The starting design is a 112-residue nanobody (VHH) modelled against a deazaflavin-dependent oxidoreductase of the nitroreductase family, from Actinomycetota. All structures and effects on binding described here are computed, not measured.

Target sequence: MTNLILTVKGRRSGRWLRTGLFFGEDDGRYILVASGSAVTHTHPDWYLNVVANPGVGVQILAERFRARARTAEGPERDRLWRKMTALAPVYRTYEARSRRQIPVVILERV

Starting design: EVQLVESGGGLVQAGGSLRLSCVASGIITDENRLAWYRQPPGNERDWVATIFLSYTIYADSVKGRFTVSRDNAKNTLYLQMNSLEPEDTATYYCWDQVRGIWGQGTLVTVSS

Structure prediction before any mutation:
Amino acid sequence: MTNLILTVKGRRSGRWLRTGLFFGEDDGRYILVASGSAVTHTHPDWYLNVVANPGVGVQILAERFRARARTAEGPERDRLWRKMTALAPVYRTYEARSRRQIPVVILERV
Amino acid sequence: EVQLVESGGGLVQAGGSLRLSCVASGIITDENRLAWYRQPPGNERDWVATIFLSYTIYADSVKGRFTVSRDNAKNTLYLQMNSLEPEDTATYYCWDQVRGIWGQGTLVTVSS
């Protein structure tokens, strides 16, 4: 299973917004890559919303649950980055084009 | 500058079908993360569907009725919309995440 629906509170609007994202799994946690734009070099809106409002909804198939999001840092980020690039090698292409470090987000079911 | 141009919108009765197209003026590959959004009258843009690599993902409200696809040779993203309902009435936009660009939108009106 490689896709989830993320529900996150908009940082500006305050409304609950949904988006479909590719995900990986690690130690019972769900891993997202905030690829963003390689042209404007910006983080995607869903990531900015997650930073502002880390309590999120997650749906995988019919299962819905709440999770808490955080941005992976340091060695944890590096390990998860390698895991995610193994799943989807295109992320290395995005990294090479990006003027920013692409965030790796960990979702932990609460 | 690459542009995205949607077409195929119009007036359709409930239960009907439409196929939307989004033509890019530049190259589309599987590496582009492309999506359809819709903006119902008086509301925010809502996510509809995403295509990335070989994967497709749909909002619950459209799952089983809408199909997203692309033809890289034609630089075109498609949205096949079947079993349309009045709640599907919206301006539909395509989005290229990698380039950070939106199309201008195409209006779909579903009458009961």

Residues are numbered sequentially along each chain, not by an antibody scheme. The binder's framework residue Trp47 and its CDR2 lie against the target's strands around Gly20 to Phe22, while CDR1 and CDR2 reach the target helix bearing Val90 and Tyr94. CDR3 follows the target loop from Gly36 to Val39. Binder Glu44 and Asp60 form salt bridges with target Arg15 and Arg64, respectively. Each variant is compared with its parent sequence, the best design up to that point.

The first substitution is Arg33→Lys in CDR1, where the arginine hydrogen-bonds to the backbone of target Gly20 and rests against Leu21. Predicted binding improves greatly, and this variant becomes the parent sequence. Lysine only grazes target Gly20, Leu21, Phe22 and Tyr94, but binder Phe52 gains contact with target Met1, and binder Ile57 with target Phe22. The slimmer side chain may let CDR2 settle more closely, outweighing the lost hydrogen bond.

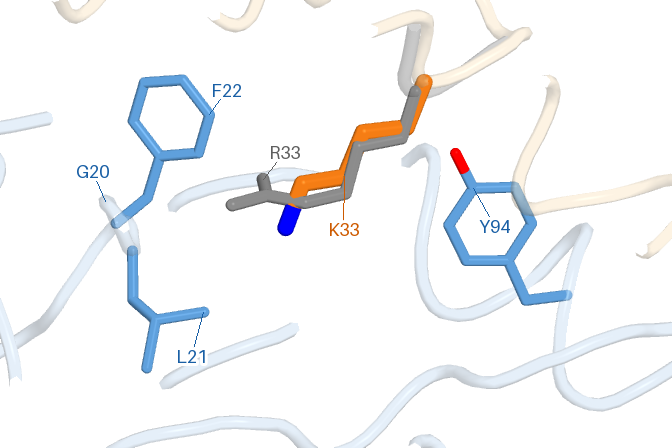
Arg33→Lys beside target Gly20, Leu21, Phe22 and Tyr94, with the old side chain gray, the new one orange and target residues blue. Throughout, dashed lines are the polar contacts of just the one model drawn; some don't hold up in repeat predictions, and the text doesn't count them.

Arg99→Gly removes a CDR3 side chain that lies against target Val39. Carrying it, the nanobody is predicted to be a much weaker binder than the parent sequence. The variant has no reliable placement on the target. Losing the Val39 contact and making the loop more flexible may both contribute.

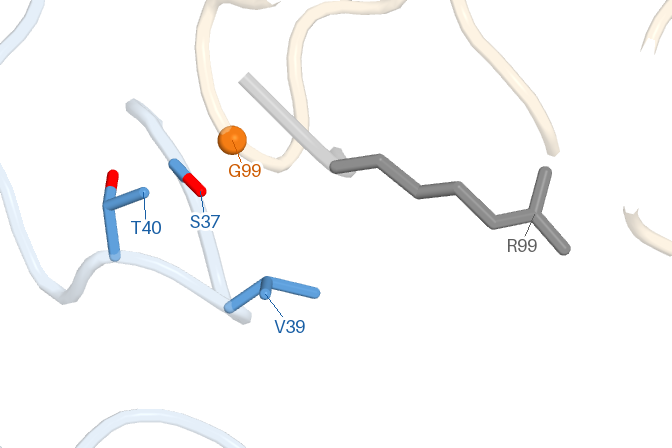
Arg99→Gly superposed on the parent's pose, near target Ser37, Val39 and Thr40.

Thr50→Ile alters a CDR2 residue that makes only glancing contact with target Gly20. Of the two, the parent sequence is by far the better predicted binder. No dependable binding mode emerges for isoleucine. It is larger than threonine and lacks the hydroxyl, so the site may require a small or polar residue.

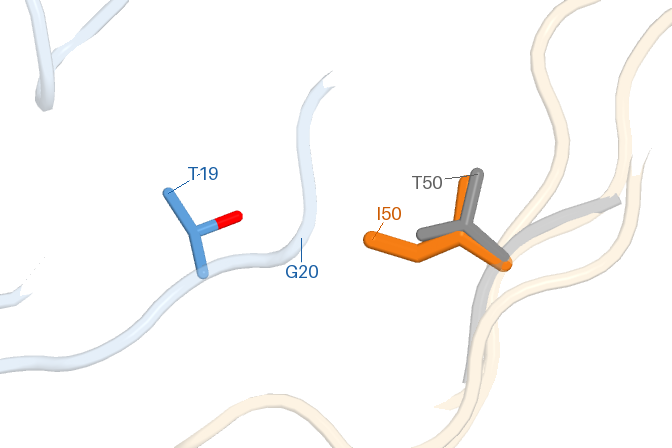
Thr50→Ile superposed on the parent's pose, near target Thr19 and Gly20.

Leu53→Asp changes a CDR2 residue that, in the parent sequence, just brushes target Val90. With this substitution, the target is expected to find the binder a far looser partner. The variant's position on the target is uncertain. A carboxylate is costly to strip of water, and the nonpolar valine would offer nothing in return.

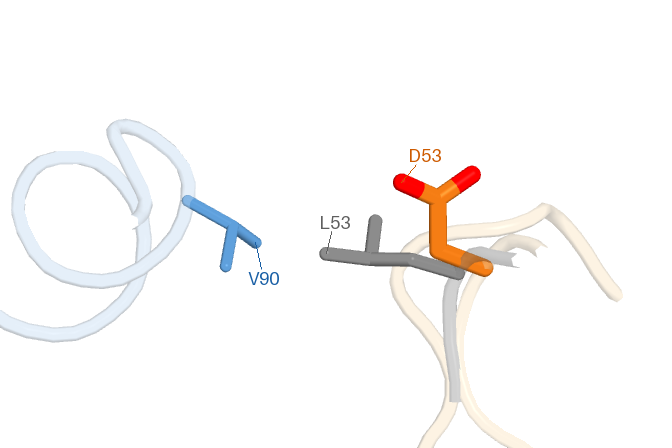
Leu53→Asp superposed on the parent's pose, near target Val90.

Tyr58→Asp replaces a CDR2 residue at the edge of the interface, in marginal contact with target Ile5. Relative to the parent sequence, it is predicted to favor complex formation, and it is carried forward alongside Lys33. Aspartate touches Ile5 just as lightly, so the contacts do not explain the gain.

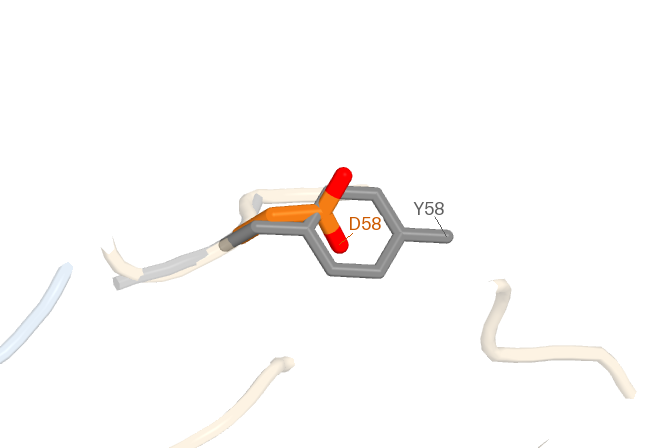
Tyr58→Asp, with no target residue close enough to be drawn.

Thr50→Tyr places an aromatic ring where threonine now skims target Gly20 and Phe22. The substitution strongly destabilizes the modelled complex. Tyrosine lies against target Phe22 and hydrogen-bonds to Tyr94, but the binder sits in a different pose. Together with the isoleucine result, this suggests that the original arrangement has little room at position 50, and that the new contacts do not repay the displacement.

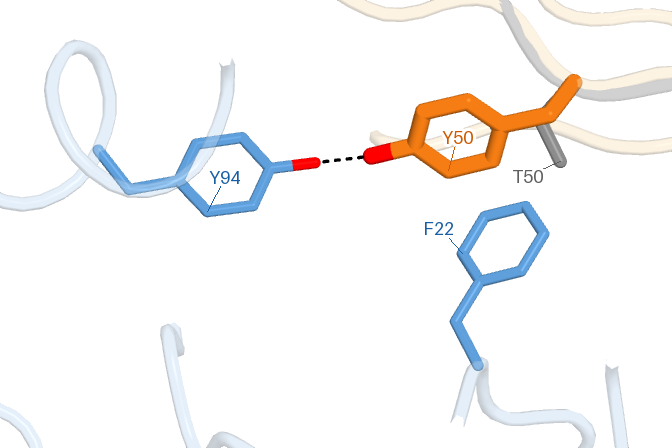
Thr50→Tyr with target Phe22 and Tyr94, the parent superposed on the variant's pose.

Val98→Arg falls in CDR3. The valine's backbone hydrogen-bonds to target Ser37 and to the main chain of Ala38 and Val39, while its side chain meets target Tyr94. Predicted binding deteriorates sharply. The backbone bonds persist, but the Tyr94 packing is lost and the new positive charge lies near target Arg97. Repulsion and the missing nonpolar contact are the likely causes.

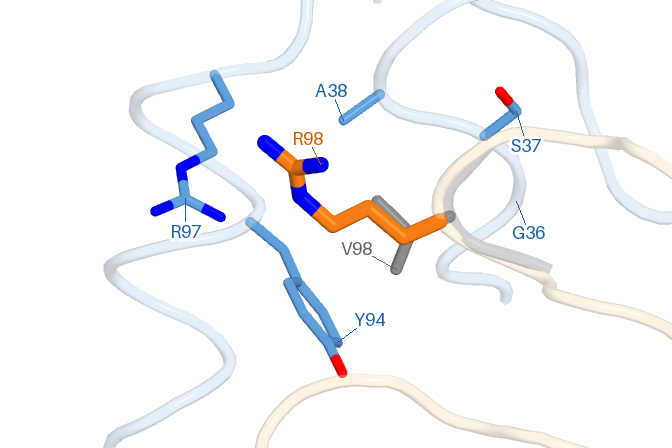
Val98→Arg among target Gly36, Ser37, Ala38, Tyr94 and Arg97.

Ile57→Arg changes the CDR2 residue that nestles against target Asn3, Gly20, Leu21 and Phe22. The resulting nanobody is predicted to bind much more weakly than the parent sequence, and it cannot be placed on the target with confidence. A long, charged side chain is probably a poor match for this closely fitting, largely nonpolar patch.

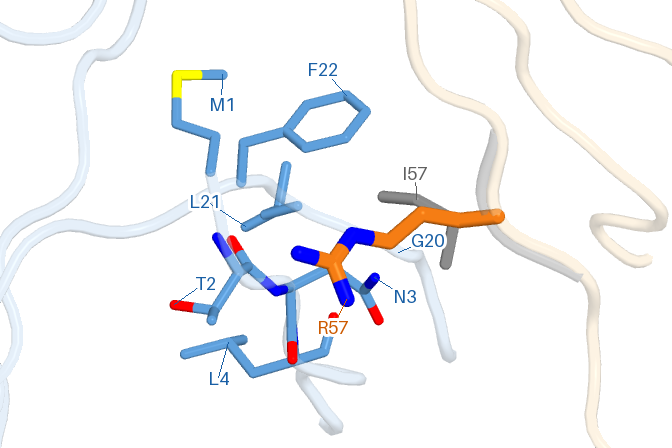
Ile57→Arg superposed on the parent's pose, near target Met1 to Leu4 and Gly20 to Phe22.

Tyr55→Thr shortens a CDR2 side chain that contacts target Met1 and Phe22. Between parent and variant, the better predicted binder is the parent sequence. Threonine retains Met1 but no longer reaches Phe22, suggesting that the tyrosine ring contributes by covering that aromatic side chain.

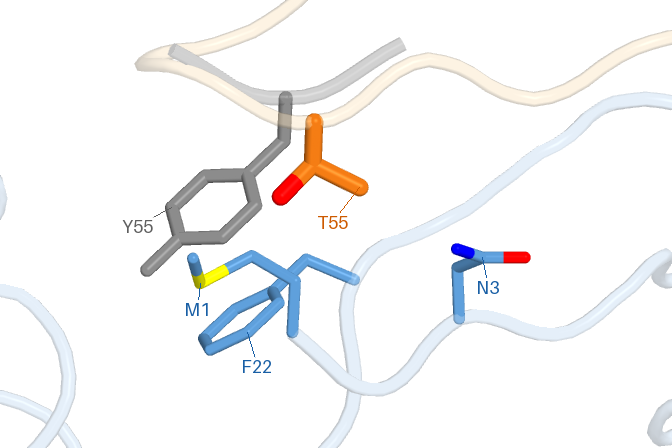
Tyr55→Thr beside target Met1, Asn3 and Phe22.

Lys33→Arg restores the original CDR1 residue, now in the presence of Asp58; the lysine lightly touches target Leu21 and Tyr94. With arginine reinstated, the binder is expected to be a far looser partner for the target. Arginine makes only faint contact with target Phe22, Tyr91 and Tyr94 and does not recover its hydrogen bond to Gly20. The preference for lysine thus holds in both backgrounds, perhaps because the broad guanidinium group is harder to accommodate.

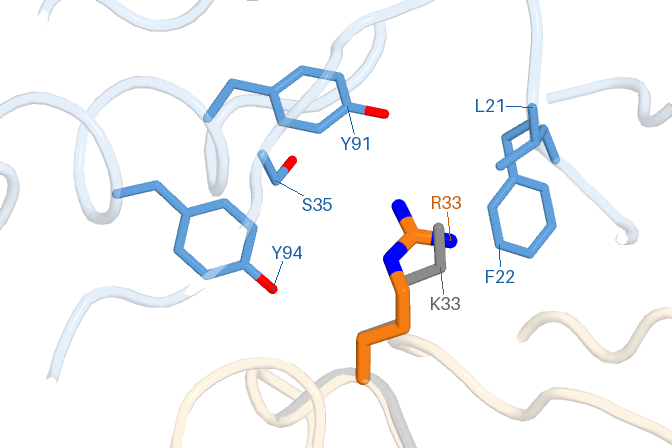
Lys33→Arg among target Leu21, Phe22, Ser35, Tyr91 and Tyr94.

Ile57→Met puts an unbranched, nonpolar side chain at the site formed by target Asn3, Gly20, Leu21 and Phe22. Relative to the parent sequence, it is predicted to strongly disfavor complex formation. Of those contacts, methionine keeps only Phe22. Hydrophobicity alone appears insufficient, and the compact shape of isoleucine probably matters.

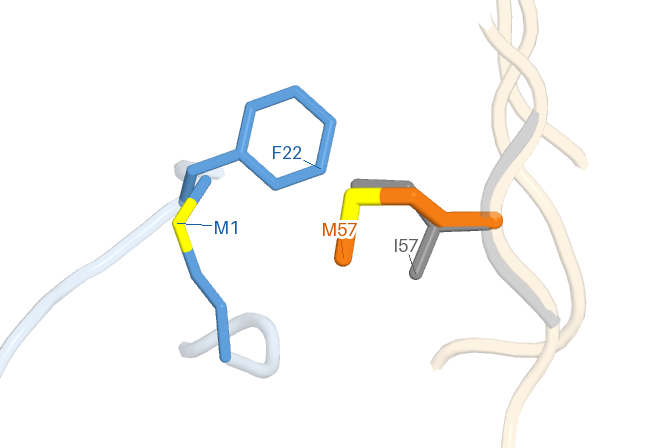
Ile57→Met with target Met1 and Phe22, the parent superposed on the variant's pose.

Val98→Trp enlarges the CDR3 residue that touches target Tyr94 and bonds through its backbone to target Ser37, Ala38 and Val39. The substitution stabilizes the modelled complex and joins Lys33 and Asp58 in the parent sequence. The backbone bonds remain, and the indole lies against target Ala38, Thr93, Tyr94 and Arg97. Binder Glu31 also gains packing and a hydrogen bond with target Thr93. Unlike arginine, tryptophan offers a broad, uncharged surface, which plausibly bridges the target's loop and helix without repelling its Arg97.

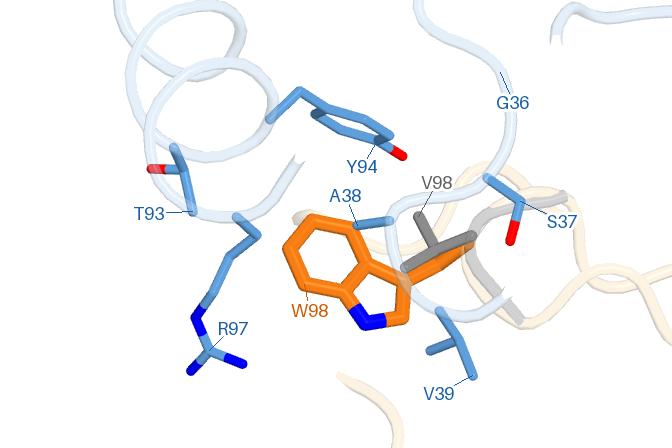
Val98→Trp among target Gly36 to Val39, Thr93, Tyr94 and Arg97.

Ile57→Leu exchanges the residue lying on target Asn3, Gly20, Leu21 and Phe22 for its isomer. Predicted binding falls steeply. Leucine holds Asn3, Gly20 and Leu21 but loses Phe22. Since size and polarity are essentially unchanged, the position of the branch is the likely explanation, although the penalty is large for so modest a change in contacts.

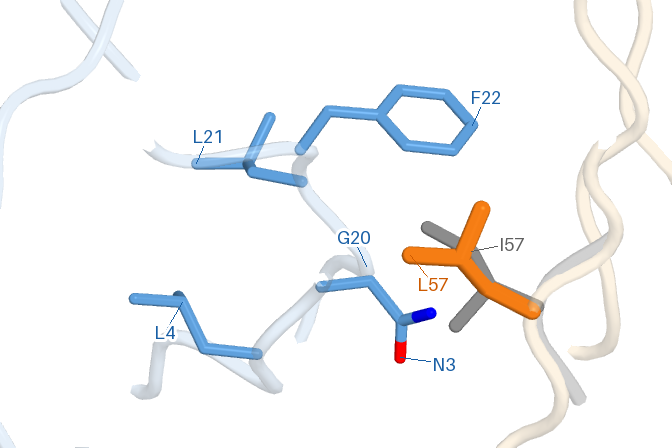
Ile57→Leu beside target Asn3, Leu4, Gly20, Leu21 and Phe22.

Ile57→Phe brings an aromatic ring to the same patch of target Asn3 and Gly20 to Phe22. Carrying it, the nanobody is predicted to be a weaker binder than the parent sequence. The pose changes, and phenylalanine contacts target Phe22 and Val90. The ring seems not to fit the isoleucine site, though its alternative packing may explain why the loss is milder than with leucine or methionine.

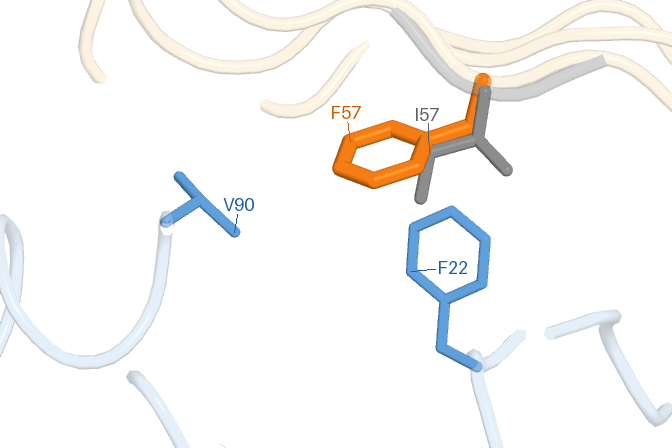
Ile57→Phe with target Phe22 and Val90, the parent superposed on the variant's pose.

Gln97→His concerns a CDR3 residue that hydrogen-bonds to target Ser35 and to the backbone of Gly36, against which it also rests. Of the two sequences, the parent is expected to bind better. Histidine preserves the Gly36 interactions but not the bond to Ser35, and binder Trp98 loses its main-chain bond to target Val39. The shorter, stiffer side chain probably cannot reproduce the geometry of the glutamine amide.

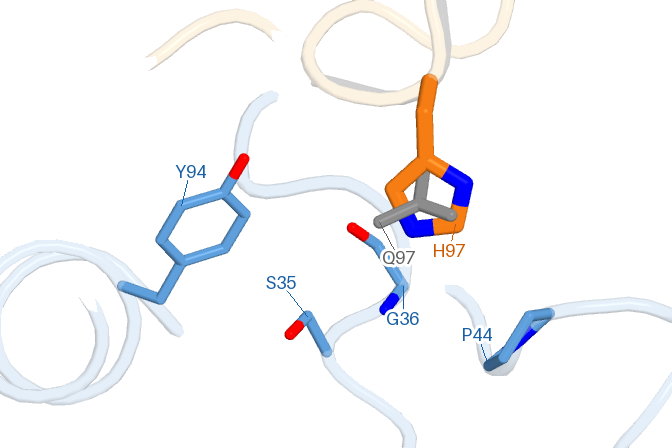
Gln97→His near target Ser35, Gly36, Pro44 and Tyr94.

Gly100→Ile adds a side chain to CDR3 where glycine only just reaches target Ser37. With this change, the computed association with the target is much looser. Isoleucine does pack against Ser37, but binder Gln97 loses its packing and hydrogen bond with target Gly36, and binder Glu31 loses its bond to target Thr93. Added bulk or reduced backbone freedom may shift the loop, sacrificing established interactions for the new one.

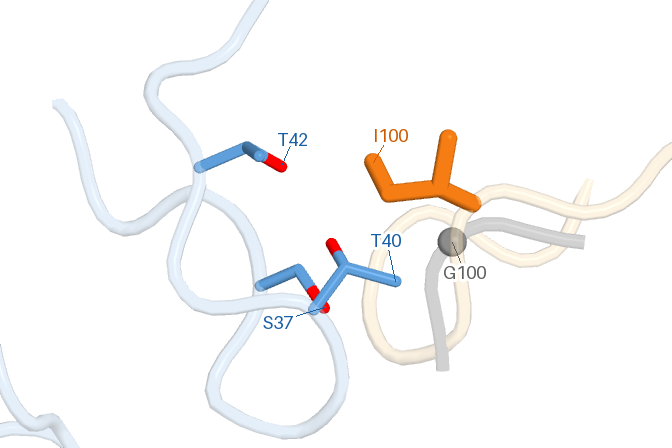
Gly100→Ile near target Ser37, Thr40 and Thr42.

Phe52→Tyr adds a hydroxyl to the CDR2 ring that sits among target Met1, Phe22, Val90 and Tyr94. Relative to the parent sequence, it is predicted to disfavor complex formation. Tyrosine keeps Met1, Phe22 and Val90 but loses Tyr94. Binder Glu31 also loses its backbone bond to target Tyr94, and binder Leu53 its packing on target Val90. Binder Gln97 trades its bond to target Gly36 for one to Tyr94. The hydroxyl appears to disturb a snug hydrophobic cluster, with effects on all three CDRs.

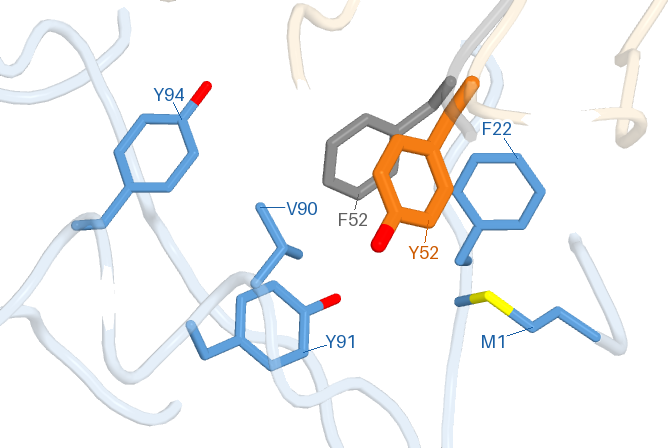
Phe52→Tyr among target Met1, Phe22, Val90, Tyr91 and Tyr94.

Ile57→Ser puts a small, polar residue in place of the one covering target Asn3, Gly20, Leu21 and Phe22. The substitution greatly destabilizes the modelled complex. Serine touches and hydrogen-bonds to Asn3 but leaves Gly20, Leu21 and Phe22. Binder Phe52 also loses target Met1, and binder Arg99 loses target Val39. The new hydrogen bond apparently cannot replace the nonpolar packing.

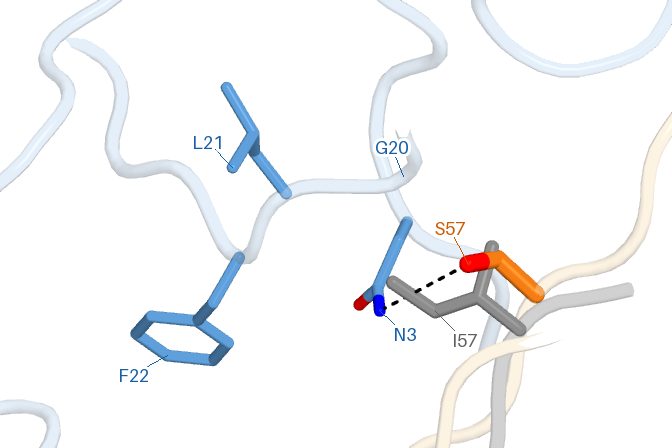
Ile57→Ser beside target Asn3, Gly20, Leu21 and Phe22.

The best design overall carries Arg33→Lys, Tyr58→Asp and Val98→Trp. It is predicted to bind far better than the starting design, and its interface is modelled with confidence.

Final design: EVQLVESGGGLVQAGGSLRLSCVASGIITDENKLAWYRQPPGNERDWVATIFLSYTIDADSVKGRFTVSRDNAKNTLYLQMNSLEPEDTATYYCWDQWRGIWGQGTLVTVSS

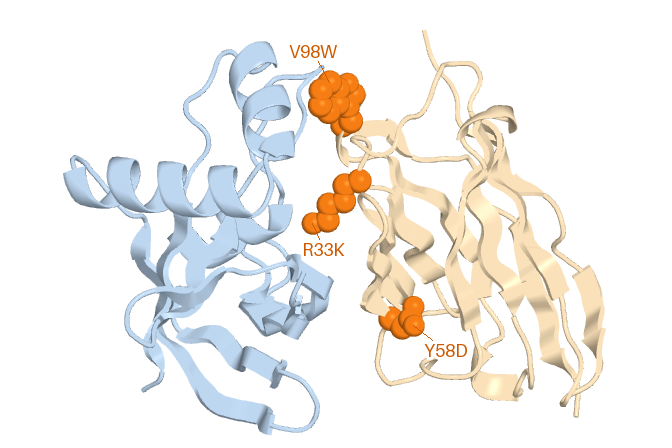
The whole final complex, with the target pale blue, the binder pale orange and the side chains that differ from the start shown as orange spheres.

Against this target, the predictions favor closely fitted nonpolar packing over the strand residues Gly20 to Phe22 and the neighboring helix. Binder position 57 is the most thoroughly tested, and isoleucine outperforms all five alternatives, including its isomer. Around it, the preferred residues are phenylalanine at 52, leucine at 53 and tyrosine at 55, with the small threonine at 50. Lysine is favored over arginine at 33, and aspartate over tyrosine at 58, the latter for no evident structural reason.

In CDR3, the predictions favor backbone pairing with target Ser37 to Val39 and a large, uncharged aromatic at 98 that reaches target Thr93, Tyr94 and Arg97. They also favor keeping binder Gln97 for its hydrogen bonds, Arg99 for its contact with target Val39, and Gly100. Binder Glu31, Glu44, Trp47 and Asp60 complete the interface, although their contributions are untested. The changes to avoid are added bulk at binder positions 50 and 100, charged or polar groups at 52, 53 and 57, and positive charge near target Arg97. A new contact or hydrogen bond is not expected to help if it displaces the existing fit.